The binder covered a patch of a TIGR02391 family protein where two helices and their adjoining loops present aromatic and small nonpolar side chains, edged by charged ones.

Target sequence: MARRLNKDLLHPAIAEKVWLAFVRGDFAEAVFTAMCTVEVAVREAGGLAQKQVGTKLMQAAFGQGGPLRDPEANAAEQDRLMHLFIGAMGSYKNPYSHRNVALEDAGEATEIVTLARHLLRIVDARRPALQERQTDEA

Starting minibinder, 74 residues long: SEELSEEEAEELAEAIMEAVRKRLMGGGEEEERKVKERLSKLSSKELALVVSRMMKMFGMSKKQAESVIRLYKN

Computed backbone of the complex, before any changes:
Amino acid sequence: MARRLNKDLLHPAIAEKVWLAFVRGDFAEAVFTAMCTVEVAVREAGGLAQKQVGTKLMQAAFGQGGPLRDPEANAAEQDRLMHLFIGAMGSYKNPYSHRNVALEDAGEATEIVTLARHLLRIVDARRPALQERQTDEA
Amino acid sequence: SEELSEEEAEELAEAIMEAVRKRLMGGGEEEERKVKERLSKLSSKELALVVSRMMKMFGMSKKQAESVIRLYKN
């Protein structure tokens, strides 16, 4: 197997936590945990500080000069991508939101976890090559 | 035709949750197809038995278990 890892869920232990919450009907917790996985993946892929969280983290990662921003792509498209991540964090990671505590529908929960998986694929595609071992040395 | 036993309902409940697990991990298309086929053959009484076993096995509420069934019944 190549050094490339499957990053659909970047933290297998967190993937297990999402599943265990889902299986006991803790759908709000499953959604929260899945979105925390996205937050951690963004922070790690961007090399950002442990104290950076939530929507401010997404601004730092995908905003102007951010490590996950594609400077060769259309600026408006990059700003829309940033706002997608901001929106996901604001809508689904807030544990005090009445929206999350009222989540009793498995269909809605799986849709939101699937969104989290898609966001993780985007993060993986944007991961800088800082950890690659190709040409760092002569 | 033949009525679903308690053991068969528990096995189906486990198969449903495995299909959910694989869906959450980005796969499970074959498991989903199999679960949909099995659920399509059940009477309302048999579906109620599956819901009851899910509640007992996993600690879900009836509403939650029914919403899991709806992923694959409808």

The binder's first helix lay against target Trp19, Phe22, Val23, Thr110 and Val113. A binder loop also reached target Val23, while the fourth helix met target Gly25, Phe27 and the stretch from Glu104 to Ala106. All structures and binding changes described here are computational predictions, not observations. Each trial mutated binder residues in the running best, initially the starting design, and was judged against it.

## Trial 1: Positions 61 and 68

Ser61 to Trp and Val68 to Trp replaced a loop residue that grazed target Glu104 and a helix residue resting on target Ala106. The pair was computed to be highly unfavorable. No reliable binding arrangement emerged, perhaps because there was too little room for one or both indole rings.

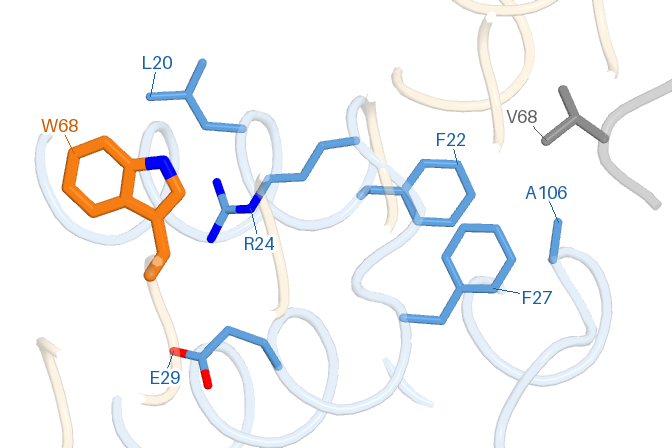
Val68 to Trp, overlaid on the earlier pose, with the old side chain gray, the new one orange, and target residues including Phe22, Phe27 and Ala106 blue. In every panel, a dashed line is a polar contact in that particular model; only those that persist from model to model count as bonds in the text.

## Trial 2: Positions 24 and 67

Leu24 to Tyr came with Ser67 to Asn. The leucine had touched target Phe22, Thr110 and Val113, while the serine lay against target Asp105 and Ala106, hydrogen bonding to the latter's backbone. These mutations were expected to reduce affinity sharply. The binder could not be placed with confidence, and either larger side chain may have crowded its site.

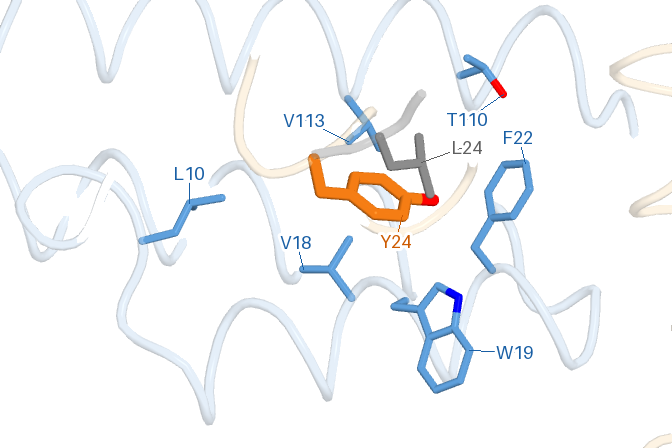
Leu24 to Tyr beside target Trp19, Phe22, Thr110 and Val113.

## Trial 3: Positions 20 and 64

Val20 to Ile altered a contact with target Trp19 and Phe22. Gln64 to Asp replaced a residue that lay against target Phe27 and hydrogen bonded to target Glu104 and the Gly25 backbone. Together they were predicted to be very harmful. The binding mode became uncertain, possibly because aspartate lacks glutamine's hydrogen bond donor and brings negative charge near target Glu104.

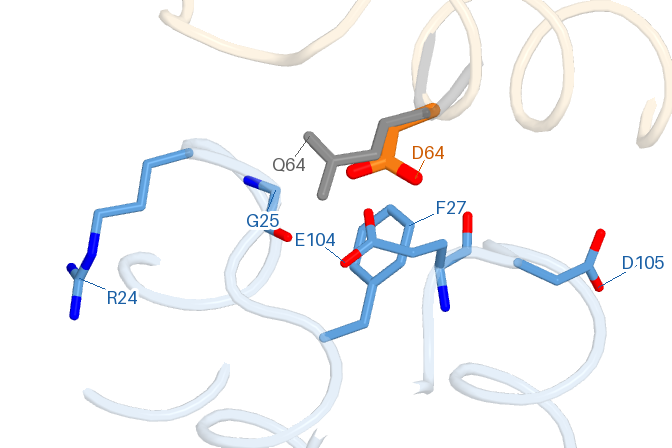
Gln64 to Asp, overlaid on the earlier pose, near target Gly25, Phe27 and Glu104.

## Trial 4: Positions 25 and 67

Met25 to Leu changed a residue in faint contact with target Ala15 and Arg117, and Ser67 to Ala changed the hydrogen bond partner of target Ala106. The computed effect was strongly unfavorable, with no dependable complex. Loss of the serine hydroxyl is a plausible cause, though it was not tested alone.

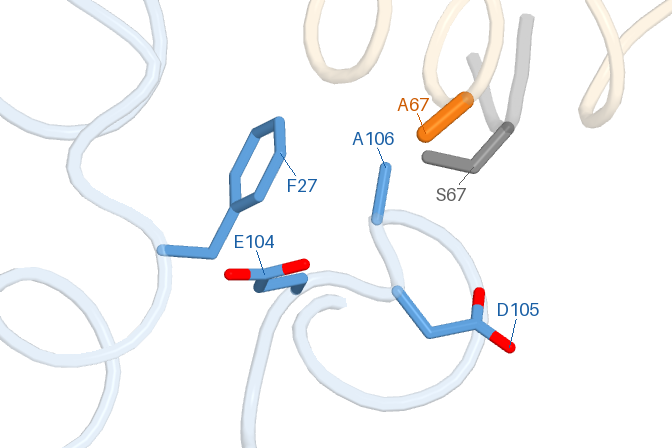
Ser67 to Ala near target Asp105 and Ala106.

## Trial 5: Positions 67 and 71

Ser67 to Tyr and Leu71 to Val changed fourth-helix residues that both touched target Ala106. A large drop in affinity was expected. The model found no convincing placement; tyrosine probably cannot reproduce serine's close approach to the backbone, and valine may reach less far than leucine.

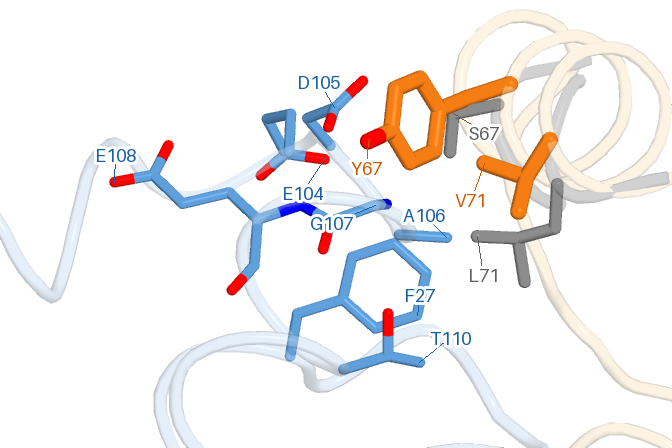
Ser67 to Tyr and Leu71 to Val, overlaid on the earlier pose, near target Asp105, Ala106 and Gly107.

## Trial 6: Position 24

Leu24 to Met exchanged the side chain facing target Phe22, Thr110 and Val113. It was predicted to be helpful and became part of the running best.

Methionine kept those partners, added target Trp19, and formed a hydrogen bond from its backbone to target Arg117. Elsewhere, binder Arg23 reached target Thr110 and binder Met60 reached target Phe22 and Phe27, while binder Leu71 left target Ala106. A flexible, unbranched chain probably follows this nonpolar surface more closely.

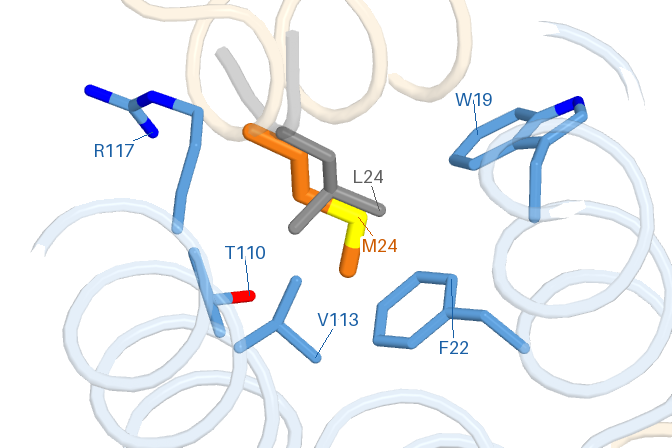
Leu24 to Met among target Trp19, Phe22, Thr110, Val113 and Arg117.

## Trial 7: Position 60

Met60 to Arg replaced the loop residue lying on target Phe22 and Phe27. This was computed to be highly unfavorable. No trustworthy arrangement remained, suggesting that this aromatic patch could not repay the cost of taking a charged group out of water.

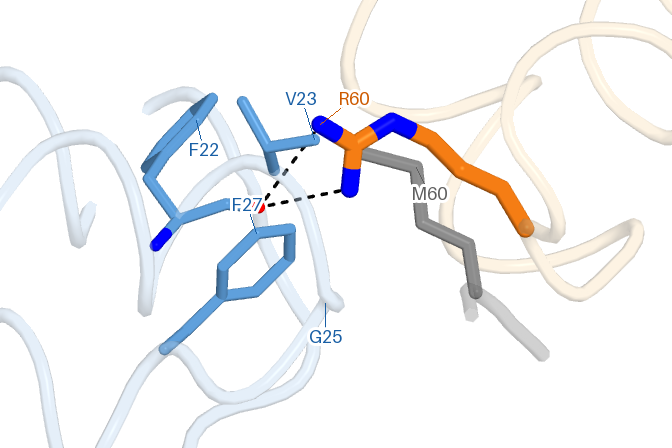
Met60 to Arg beside target Phe22, Val23 and Phe27.

## Trial 8: Positions 59 and 64

Gly59 to Ala was combined with Gln64 to Lys. The glycine had skimmed target Val23, Arg24 and Gly25, and the glutamine had hydrogen bonded to target Gly25 and Glu104. The pair was expected to reduce affinity greatly.

Lysine kept the bond to Gly25 but lost the one to Glu104, despite its complementary charge, and alanine only brushed target Arg24. Binder Arg23 and Met24 lost target Thr110, and binder Met60 lost target Phe22, although binder Leu71 regained target Ala106. Either mutation may have shifted how the binder sat.

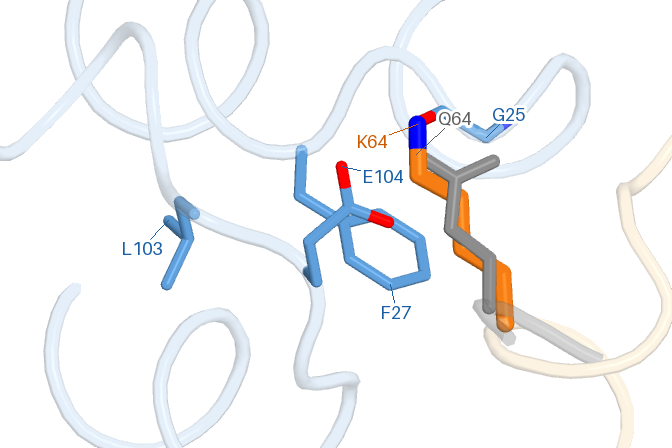
Gln64 to Lys near target Gly25, Phe27 and Glu104.

## Trial 9: Position 71

Leu71 to Val shortened a side chain that now rested on target Gly107. The prediction was that this would be very harmful. Valine made only glancing contact with target Ala106 and Gly107, although binder Met25 gained target Ala15. Its shorter reach and weaker preference for helices could both have contributed.

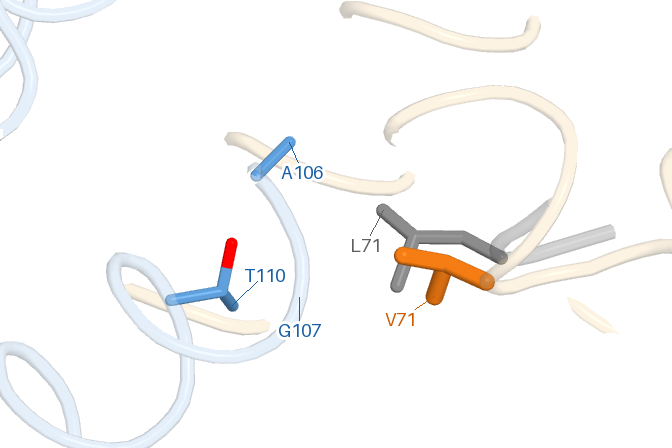
Leu71 to Val opposite target Ala106, Gly107 and Thr110.

## Trial 10: Positions 17 and 64

Met17 to Tyr changed a residue touching target Trp19, Phe22 and Val23, while Gln64 to Ser changed the link to target Gly25 and Glu104. The combination was computed to be strongly unfavorable, leaving the binder's position unresolved. Tyrosine may have been too bulky, or serine too short to span glutamine's hydrogen bonds.

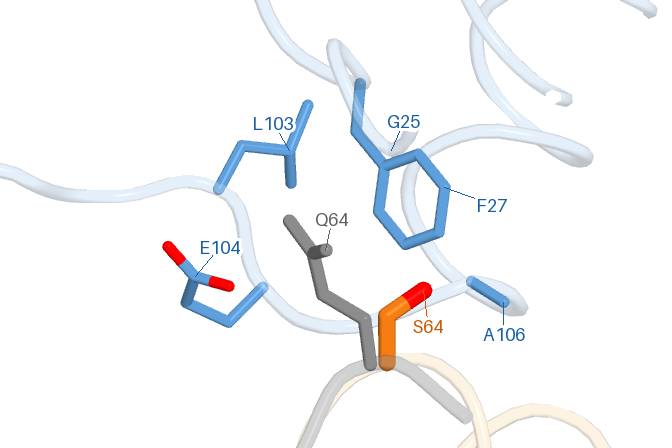
Gln64 to Ser, overlaid on the earlier pose, near target Gly25, Phe27 and Glu104.

## Trial 11: Position 34

Lys34 to Glu reversed a charge on the second helix, at a position with no persistent target contact. It was predicted to be harmless but offered no clear gain, and was not kept. Glutamate also stayed clear of the target, which probably explains the indifference.

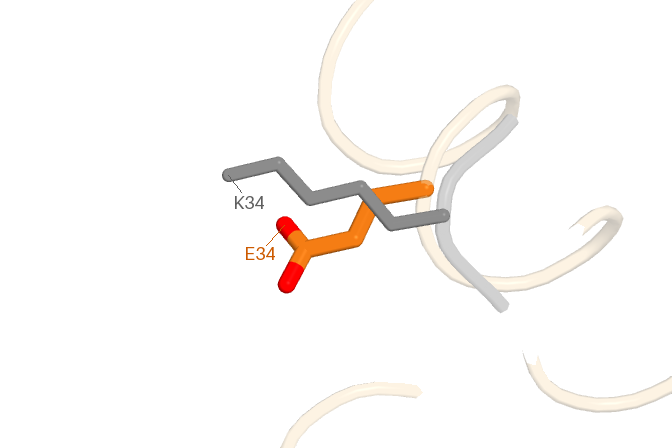
Lys34 to Glu, with no target residue close enough to be drawn.

## Trial 12: Positions 20 and 60

Val20 to Thr was paired with Met60 to Phe. The valine had touched target Trp19 and Phe22, and the methionine target Phe22 and Phe27. Expected to enhance affinity, the pair joined Met24 in the running best.

Threonine, similar in shape to valine, kept the same partners. Phenylalanine held methionine's contacts and added target Val23 and Gly25, while binder Arg23 lost target Thr110. A broad ring may suit this aromatic patch, but neither mutation's contribution was isolated.

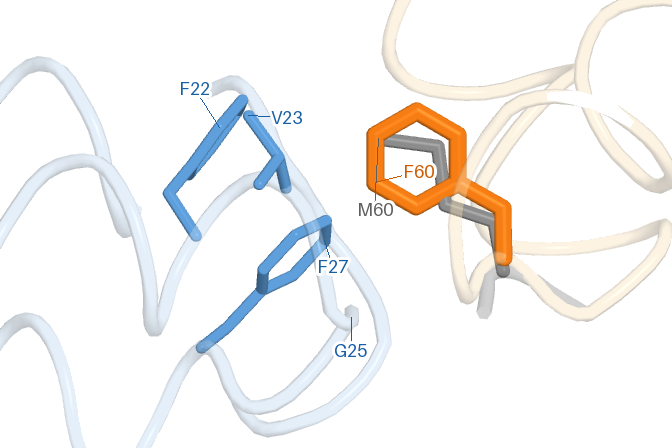
Met60 to Phe among target Phe22, Val23, Gly25 and Phe27.

## Trial 13: Position 24

Met24 to Arg replaced the residue lying against target Trp19, Phe22, Thr110 and Val113. Affinity was expected to fall steeply, and no credible complex was obtained. Arginine is long and flexible like methionine, so its bulky, charged tip is the likely mismatch with this mostly nonpolar site.

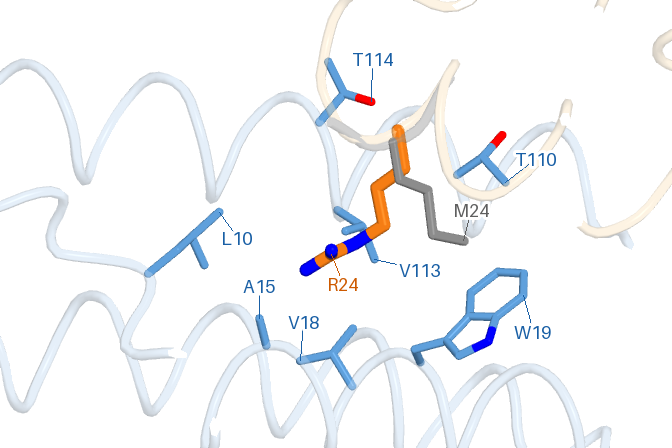
Met24 to Arg, overlaid on the earlier pose, near target Trp19, Thr110 and Val113.

## Trial 14: Position 58

Phe58 to Ile changed a loop residue in contact with target Val23. It was predicted to be very harmful. Isoleucine still touched that valine, but a backbone-to-backbone hydrogen bond between binder Gly59 and target Val23 disappeared. Branching close to the main chain may have distorted the loop.

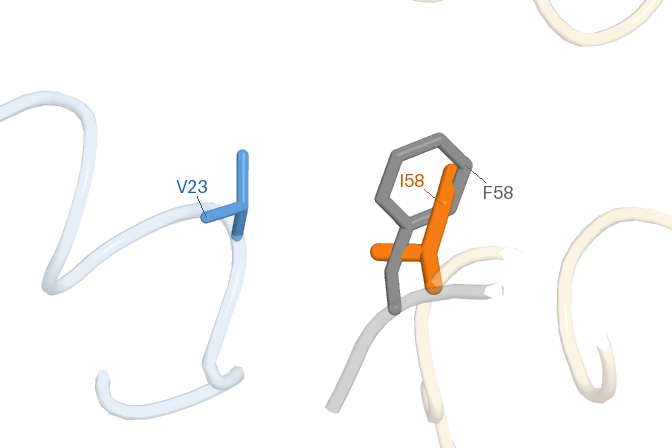
Phe58 to Ile beside target Val23.

## Trial 15: Positions 17 and 58

Met17 to Gln and Phe58 to Leu replaced residues that shared target Val23, with the methionine also touching target Trp19 and Phe22. The result was computed to be unfavorable. Leucine retained its contact, but glutamine held only Trp19, suggesting that a polar amide covers this hydrophobic surface less well. A contribution from leucine cannot be excluded.

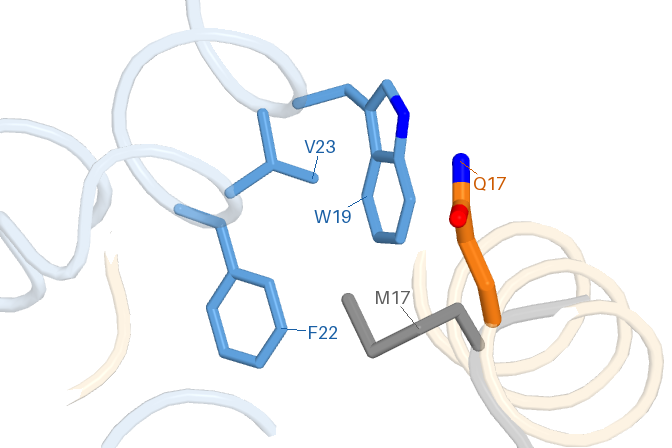
Met17 to Gln near target Trp19, Phe22 and Val23.

## Trial 16: Position 58

Phe58 to Ala removed the ring lying on target Val23. The mutation was predicted to be essentially harmless, and the running best stayed unchanged. Alanine still reached that valine, though binder Met17 lost target Phe22. The ring thus seems dispensable, which points to isoleucine's shape, rather than its smaller size, as the earlier problem.

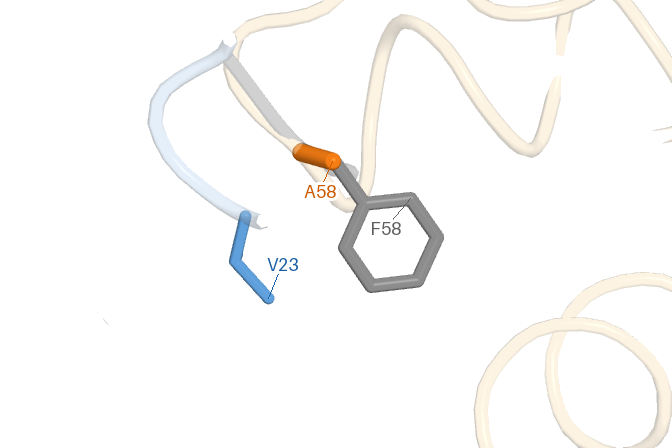
Phe58 to Ala beside target Val23.

## Trial 17: Positions 17 and 71

Met17 to Phe altered the contact with target Trp19, Phe22 and Val23, and Leu71 to Ala trimmed a residue that was now back on target Ala106. Together they were computed to be highly unfavorable. Phenylalanine missed Val23 and alanine scarcely reached target Gly107, although binder Arg23 regained target Thr110. Poorer coverage at either site could be responsible.

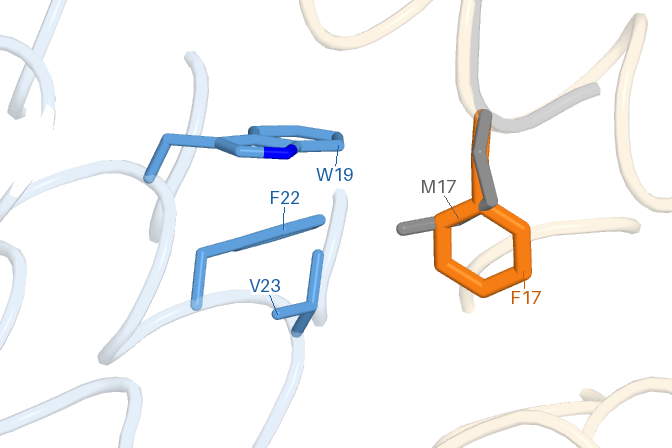
Met17 to Phe near target Trp19, Phe22 and Val23.

## Trial 18: Positions 58 and 71

Phe58 to Leu and Leu71 to Lys changed the contacts with target Val23 and Ala106, respectively. This variant was expected to reduce affinity severely and had no well-defined binding mode. A charge at a nonpolar contact may have been costly, though the loop mutation could also have mattered.

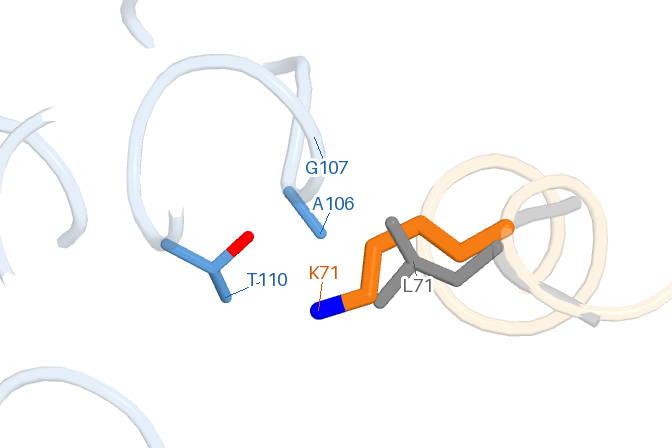
Leu71 to Lys, overlaid on the earlier pose, near target Ala106, Gly107 and Thr110.

## Trial 19: Positions 68 and 71

Val68 to Leu and Leu71 to Phe enlarged side chains that both rested on target Ala106. The pair was predicted to be helpful and was kept.

Leu68 held Ala106 and added target Phe22, while Phe71 spread over target Gly107, Thr110 and Glu111. Binder Thr20 and Arg23 also gained target Thr110. The larger side chains probably filled spare room, including the space above glycine, but their separate effects are unknown.

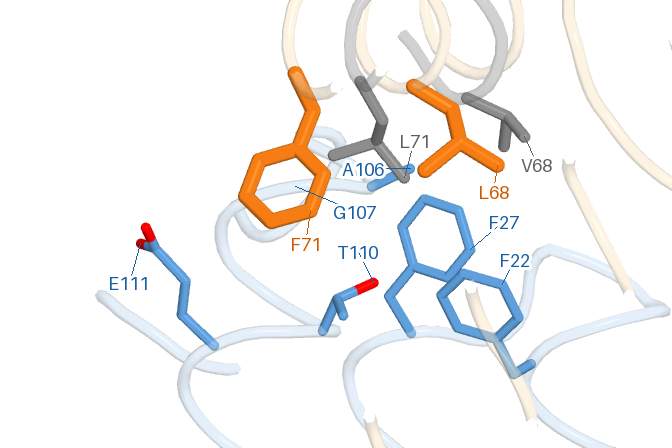
Val68 to Leu and Leu71 to Phe near target Phe22, Ala106, Gly107, Thr110 and Glu111.

## The resulting design

The best design overall carried Val20 to Thr, Leu24 to Met, Met60 to Phe, Val68 to Leu and Leu71 to Phe. It was computed to be far more favorable than the start, with a confidently modelled interface.

Final sequence: SEELSEEEAEELAEAIMEATRKRMMGGGEEEERKVKERLSKLSSKELALVVSRMMKMFGFSKKQAESLIRFYKN

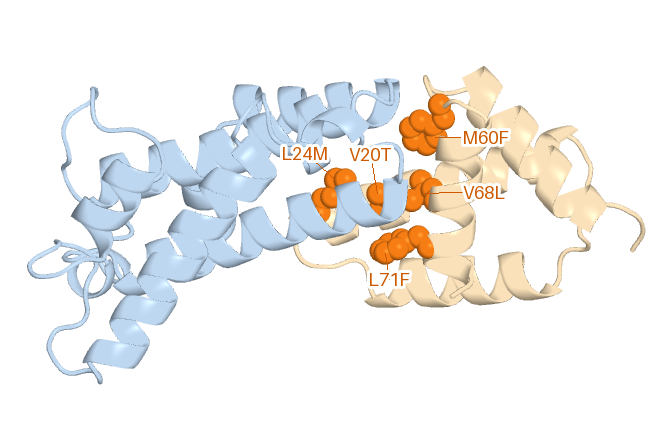
The final complex, with the target pale blue, the binder pale orange, and side chains that differ from the start as orange spheres.

## What this target wants

The predictions favor largely nonpolar coverage of target Trp19, Phe22, Val23 and Phe27. On the binder, that means flexible methionines at 17 and 24, a compact threonine or valine at 20, and a large hydrophobic residue such as phenylalanine at 60. On the fourth helix, leucine at 68 and phenylalanine at 71 are favored as a pair.

They also favor keeping the hydrogen bonds to the target backbone, from binder Gly59 to Val23, Gln64 to Gly25, and Ser67 to Ala106, although these binder residues were only ever mutated alongside others. Position 58 accepts phenylalanine or alanine, and position 34 tolerates either charge.

The clearest things to avoid are arginine at 24 or 60, isoleucine at 58, and valine at 71. Paired mutations also caution, less firmly, against replacing Met17, or placing tyrosine at 24, tryptophan at 68, or alanine or lysine at 71.